Q: What surface of the target does this binder cover?

A: The target is the SUKH-3 immunity protein of a toxin-antitoxin system from Microbacterium keratanolyticum. The binder, a nanobody, covers a patch made mostly of loops, where acidic side chains lie among aromatic rings and small residues. All structures and outcomes here are computational predictions of the interface, not measurements.

Q: Here are the sequences, each numbered sequentially, with no antibody numbering scheme.

Target: MKPGSASDVSRVVERLRSAGWQHAPAPAPDANLPARLEGALPDAIAWVSSFGLLSNAAETTWFLSRDDYARADADGFAWDEFEVLSRDAADDPESLAAVAAFWRSHLPILQSVDGAYVYLAVRSDGAVVCGEEPEFEETTVVADSIGHLLDRIIAEPVVPGDIIDRLFFRSAV

Starting nanobody: QVQLVESGGGLVQAEGSLRLSCLVSGDVPLGSDMGWYRQAPGKQREFVARISGYDITFYADSVRGRFTISKDNSKKTLYLQMGSLQPEDTAVYYCRLINRRYYWGQGTQVTVSS

Predicted complex (target, then binder):
Amino acid sequence: MKPGSASDVSRVVERLRSAGWQHAPAPAPDANLPARLEGALPDAIAWVSSFGLLSNAAETTWFLSRDDYARADADGFAWDEFEVLSRDAADDPESLAAVAAFWRSHLPILQSVDGAYVYLAVRSDGAVVCGEEPEFEETTVVADSIGHLLDRIIAEPVVPGDIIDRLFFRSAV
Amino acid sequence: QVQLVESGGGLVQAEGSLRLSCLVSGDVPLGSDMGWYRQAPGKQREFVARISGYDITFYADSVRGRFTISKDNSKKTLYLQMGSLQPEDTAVYYCRLINRRYYWGQGTQVTVSS
Repeated sequence: MKPGSASDVSRVVERLRSAGWQHAPAPAPDANLPARLEGALPDAIAWVSSFGLLSNAAETTWFLSRDDYARADADGFAWDEFEVLSRDAADDPESLAAVAAFWRSHLPILQSVDGAYVYLAVRSDGAVVCGEEPEFEETTVVADSIGHLLDRIIAEPVVPGDIIDRLFFRSAV
Repeated sequence: QVQLVESGGGLVQAEGSLRLSCLVSGDVPLGSDMGWYRQAPGKQREFVARISGYDITFYADSVRGRFTISKDNSKKTLYLQMGSLQPEDTAVYYCRLINRRYYWGQGTQVTVSS
């Protein structure tokens, strides 16, 4: 739910467009909430529902939108791709259970395949964490909330080499 | 709008070599990762190798040391050099453009005889 005319979403979109990102507005709401979003934090649901596309020009780093959580992972890079990769790499039942427990409490909201595979997820307490291959479940906190993450994206100057720069603003190929 | 066309498959004897090619056409975002997957009869499609926009390579354990992925951006072509081929490598091999969208080729058959 986005009150008022000047929202953090509009400011983030403007900031990212100036860096070459693509944006499309949210489609008309579907009455059916994707199963993975049932019980997710309200600010996470609001965020993923606030756009239809938000991706860098190469489409190698993108935020997940609401409809992305309704798709099966059959033919490509799915919303749960990194969880699947972690499950496939687990070689005993204890490791498999640990992977499952981790992803139940972490909702991915951004994926990057621009080099090493990286993601951002909302943890069940509202913090935003970053994970990176090969140990996806070994994370660092990058923001205390989605709102804090959006403020970091808007902020200038960009701190060279930090995760915000790496995900959103780096120019190297 | 993006098309991926694999070639170079065929019948080869065990311990032999093949080189697969994948020609990319259409509007492809620069920096996209690319990869090879394979599917044996009655099995799920599995990862073989990928190469990032920064030329960093990743391999499945079953092919590490035997297969080499590479690309030629000027020719818009992805390659898979396969050596020390075994009957277990028999599969249809698929090229994939790895980004937010799902782009797959039609596949090329590799058959390794004993």

Each round makes one or more swaps in the incumbent, the best design so far. What does N99G do in CDR3?

A: It is predicted to be harmful. N99 rests against target E59, whereas glycine only grazes that region. Binder Y102 gains hydrogen bonds, but binder F58 leaves target E133. The missing side chain probably gives up useful support, and N99 stays.

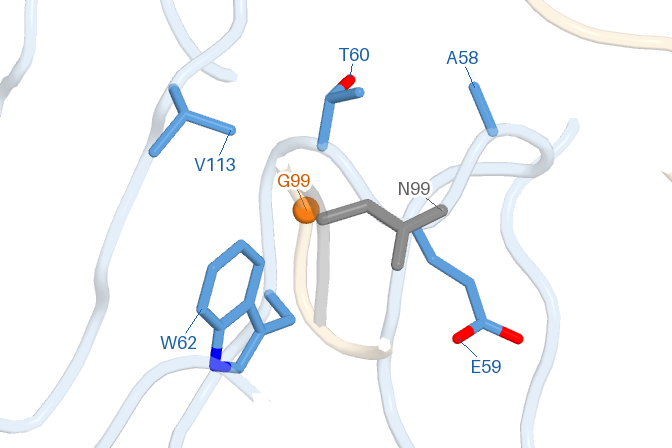
N99G near target E59 and W62, with the old side chain gray, the new one orange and target residues blue. Here and below, any dashes link polar atoms that lie close in one sampled model; some don't hold up in repeat predictions, and the text doesn't count them.

Q: What about Y102H, also in CDR3?

A: Predicted binding is unchanged. Both rings lie against target D75 and G76, and histidine adds a hydrogen bond to the G76 backbone without evident benefit. The incumbent keeps tyrosine.

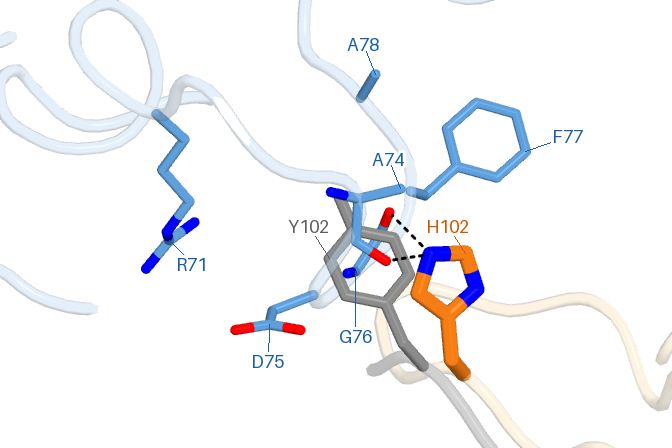
Y102H beside target D75, G76 and F77.

Q: And its neighbor, with R101Q?

A: This swap is predicted to be tolerated. Glutamine replaces the salt bridge to target E59 with a hydrogen bond, while binder F58 loses touch with target E133. A neutral polar partner seems to serve about as well here, and R101 remains.

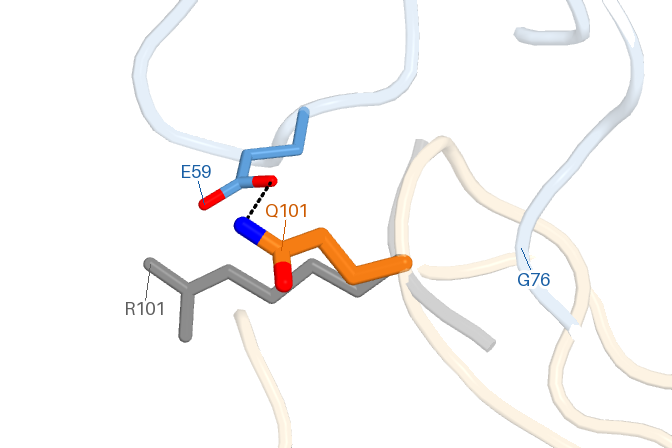
R101Q with target E59 and G76.

Q: How does R50G+I98W fare?

A: The pair is predicted to be severely damaging. In CDR2, R50 forms a salt bridge with target E133 and a hydrogen bond with Y117. In CDR3, I98 sits against target F77 and V113. The variant cannot be placed reliably on the target, so its contacts are unknown. Removing the arginine, crowding in a tryptophan, or both could be responsible. Neither swap is kept.

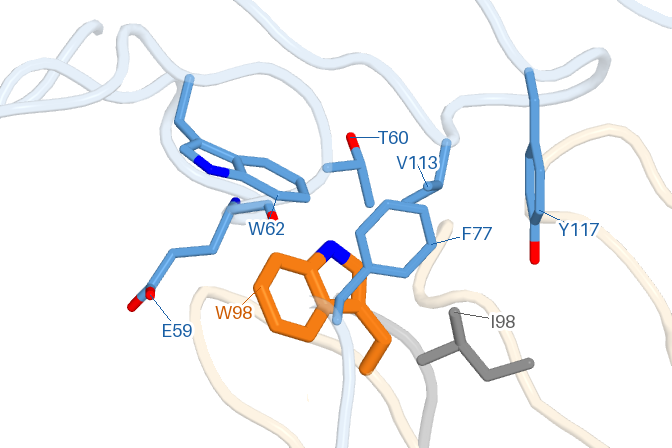
I98W near target F77, V113 and Y117, with the variant laid onto the earlier design's pose.

Q: What happens with D33I in CDR1?

A: Predicted binding is improved. Aspartate only brushes target V113, G115 and Y117, while isoleucine nestles against them and A116. A branched hydrocarbon plausibly suits this largely nonpolar spot better than a charge does. D33I enters the incumbent.

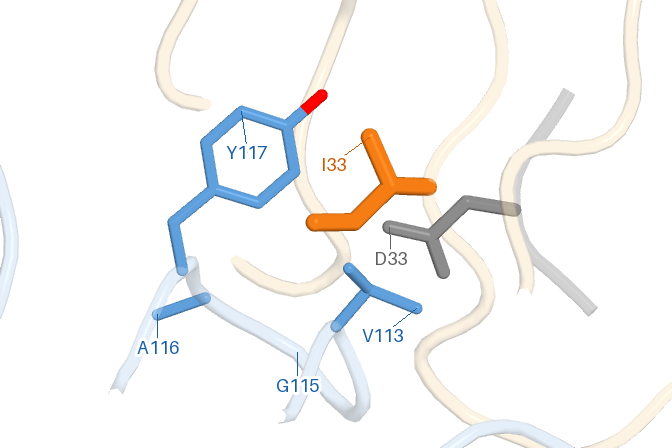
D33I beside target V113, G115, A116 and Y117.

Q: What does F58Y do in CDR2?

A: It is predicted to be very harmful. Phenylalanine lies against target E133, but tyrosine settles against L85 and Y117 instead. Binder R50 loses its bridge to E133, and binder I33 loses target G115 and A116. In this design, the added hydroxyl appears to unsettle the surrounding contacts. F58 stays.

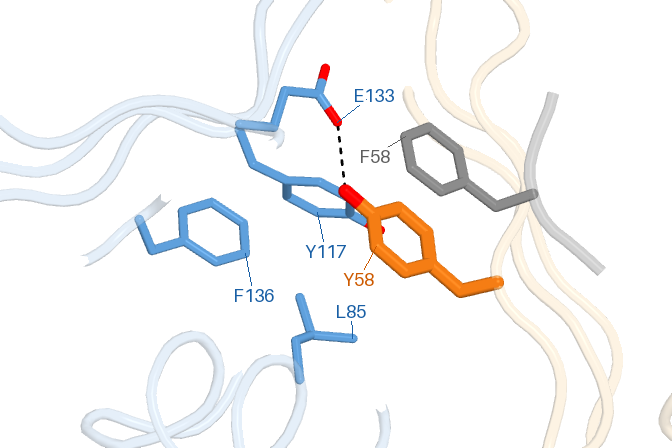
F58Y among target L85, Y117 and E133.

Q: And I33W?

A: Predicted binding is reduced. Tryptophan keeps target V113 and Y117 and hydrogen-bonds to the G115 backbone, but it lacks isoleucine's close fit against G115 and A116. Binder I98 also loses target V113, suggesting that the large ring crowds the site. Isoleucine is retained.

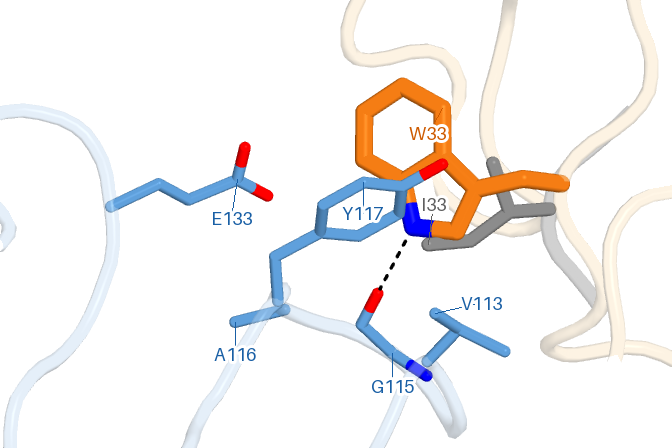
I33W with target V113, G115, A116 and Y117.

Q: What comes of S52N in CDR2?

A: It is predicted to be advantageous. Serine makes only glancing contact with target G115, while asparagine hydrogen-bonds to target E133. The longer amide likely supplies the reach needed to meet that carboxylate. N52 joins the incumbent.

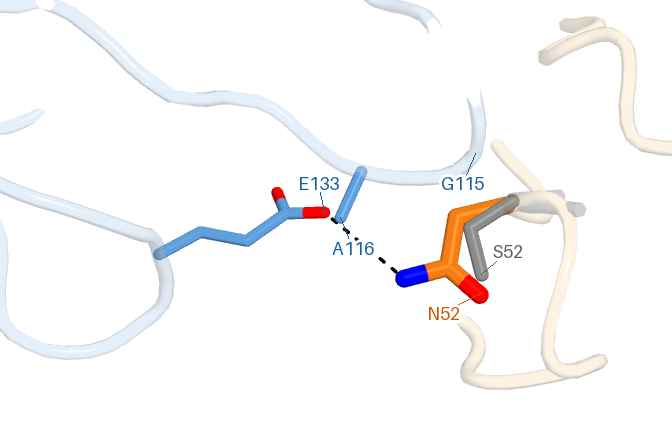
S52N near target G115 and E133.

Q: How about R100T in CDR3?

A: Predicted binding is sharply reduced. In the incumbent, R100 stretches along target L53, E59 and W62, forms a salt bridge with E59, and makes backbone hydrogen bonds with E59 and F77. Threonine keeps the E59 backbone bond and still meets E59 and W62, but loses L53, the bridge and the F77 bond. Both length and charge seem to matter, so R100 stays.

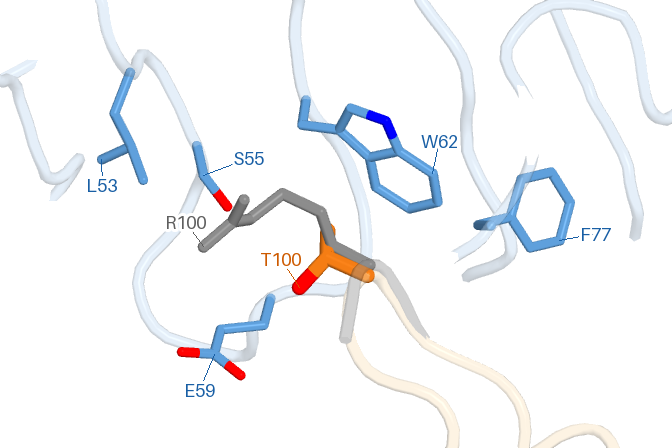
R100T among target L53, E59, W62 and F77.

Q: What is the effect of I33L+Y54T, in CDR1 and CDR2?

A: Together they are predicted to be highly damaging. Both I33 and Y54 cover target G115 and A116. Leucine holds only V113 and Y117, and threonine scarcely reaches G115. Binder G53 loses its backbone bond to G115, and binder I98 loses Y117, although binder Y102 gains target F77. Uncovering this loop is a likely cause, but the blame cannot be divided. Both swaps are dropped.

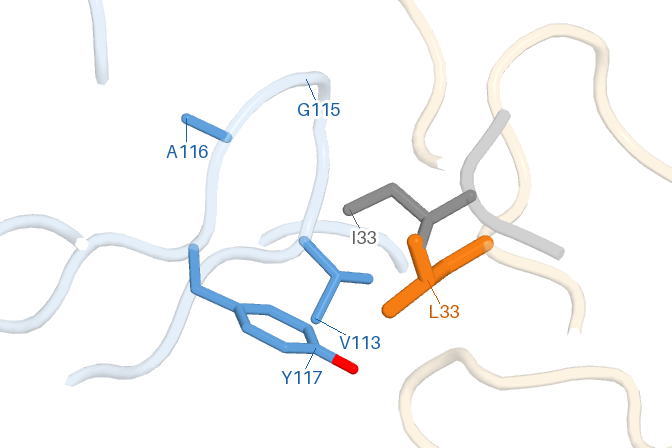
I33L beside target V113, G115, A116 and Y117.

Q: And R100F?

A: This is predicted to be harmful. Phenylalanine preserves the contacts with target L53, E59 and W62 and the E59 backbone bond, but lacks the salt bridge and the F77 backbone bond. Its penalty is smaller than threonine's, which suggests that bulk does part of arginine's job. Arginine remains.

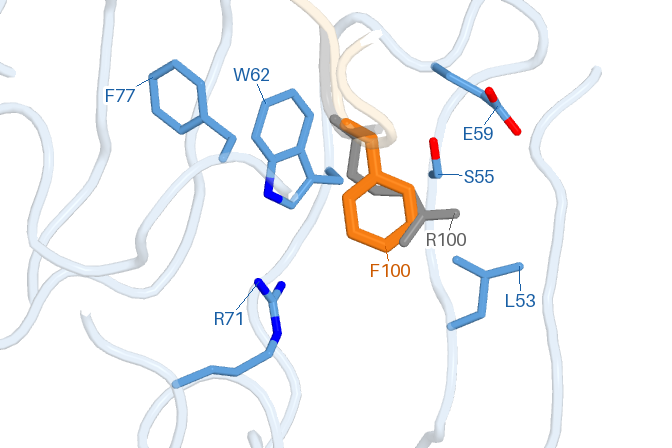
R100F with target L53, E59, W62 and F77.

Q: What about G31N+F58Y, in CDR1 and CDR2?

A: The combination is predicted to be helpful. Binder position 31 trades a backbone bond with target G115 for a hydrogen bond to D114, and leans on G115. Y58 now stays against target E133 and hydrogen-bonds to it. Unlike the earlier F58Y variant, this one contains N31 and N52, and either might help the tyrosine sit differently. Neither swap can claim the gain alone, and both are carried forward.

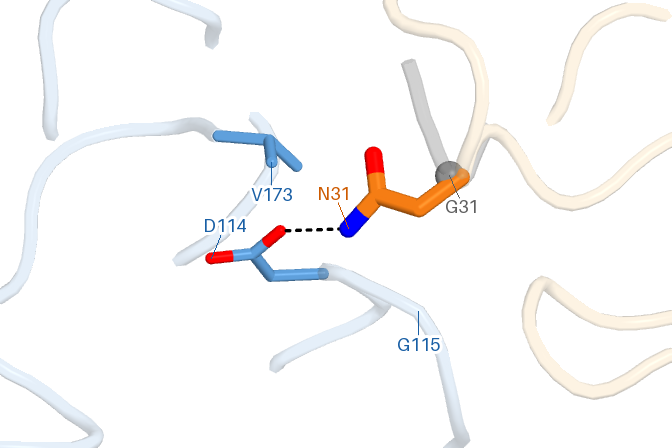
G31N next to target D114 and G115.

Q: How does N31K+R50L turn out?

A: Predicted binding is reduced. Lysine makes a backbone bond with target G115 but gives up the hydrogen bond to D114, forming no salt bridge in its place. Leucine still touches target Y117 but cannot pair with E133 as R50 does. Binder Y102 gains target F77. Either lost polar link could explain the decline, and the incumbent stands.

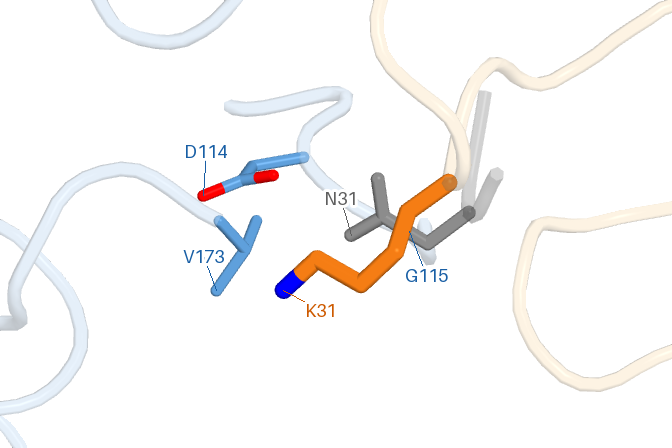
N31K next to target D114 and G115.

Q: What does I98D do in CDR3?

A: It is predicted to be advantageous. Aspartate keeps isoleucine's contacts with target F77, V113 and Y117, and adds a hydrogen bond to Y117. Nearby, binder R96 gains a salt bridge to target E81, and binder N99 bonds to the backbone of target A58 and E59, while binder R101 leaves E59. Even on an acidic target, a carboxylate can evidently fit beside a hydrogen-bond donor, and the rearranged loop may share the credit. D98 is adopted.

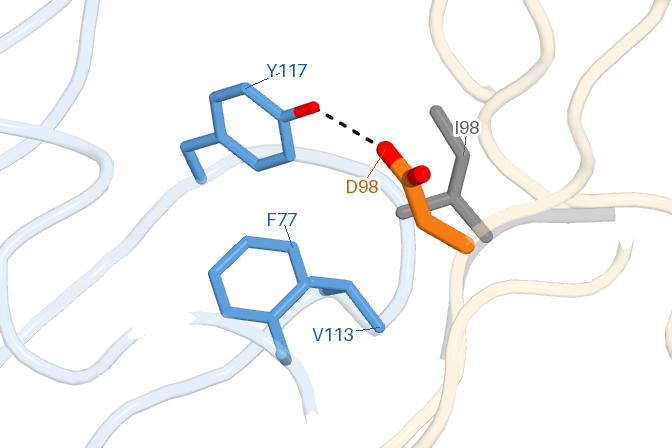
I98D among target F77, V113 and Y117.

Q: And G53H in CDR2?

A: The swap is predicted to be harmless. Histidine keeps glycine's backbone bond to target G115 and also rests against that residue. Binder N31 shifts its contacts around target D114 and G115, and binder P29 reaches target T60, for no net benefit. G53 stays.

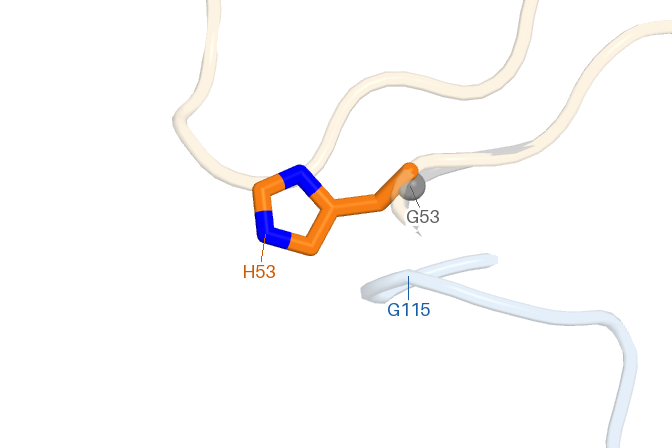
G53H beside target G115.

Q: What happens with Y102L?

A: Predicted binding is essentially unchanged. Leucine still lies against target G76 and F77, but loses tyrosine's hydrogen bonds to E81 and the backbone of D75 and A78. Binder N99 loses its bonds to the target backbone, while binder R101 draws away from target D73 and regains its bridge to E59. The contacts do not readily explain why these losses cost so little. The incumbent keeps Y102.

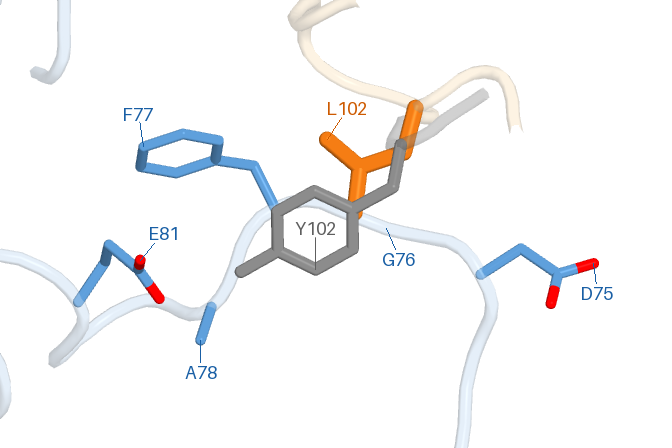
Y102L with target D75, G76, F77, A78 and E81.

Q: Which design is best overall?

A: The one carrying G31N+D33I+S52N+F58Y+I98D. Its interface is confidently modelled, and its predicted binding is greatly improved over the start.

Final nanobody: QVQLVESGGGLVQAEGSLRLSCLVSGDVPLNSIMGWYRQAPGKQREFVARINGYDITYYADSVRGRFTISKDNSKKTLYLQMGSLQPEDTAVYYCRLDNRRYYWGQGTQVTVSS

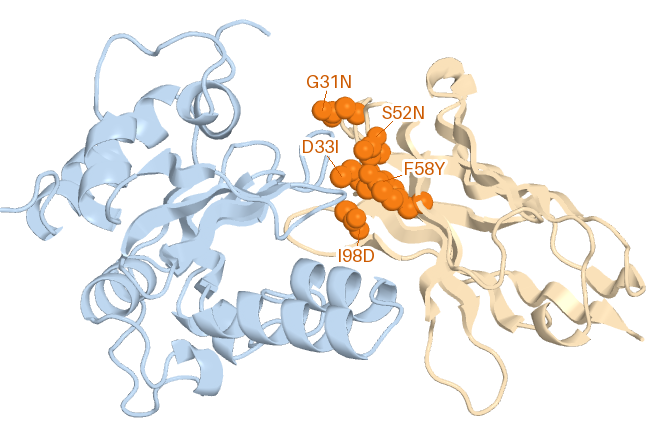
The whole final complex, with the target pale blue, the binder pale orange and side chains that differ from the start as orange spheres.

Q: What does this target want from a binder?

A: The predictions favor close coverage of the target loop from V113 to Y117. Isoleucine at binder position 33 does better than aspartate or tryptophan, and aspartate at 98 supplies a partner for target Y117. Y54 and N31 also hold this loop, though they are tested only in paired swaps.

Around target E133, they favor hydrogen-bond donors and positive charge: asparagine at binder position 52 and, on evidence from paired swaps, arginine at 50. Tyrosine at 58 depends on its setting, faring well alongside N31 and N52 and badly without them.

Near target L53, E59 and W62, the preference is for a long, positive arginine at binder position 100, with asparagine rather than glycine at 99. Binder positions 53, 101 and 102 accept the alternatives tried, so an extra contact is not automatically a gain. The predictions weigh against shortening or neutralizing R100, oversizing position 33, and combinations that uncover target G115 and A116 or remove the bridge to E133.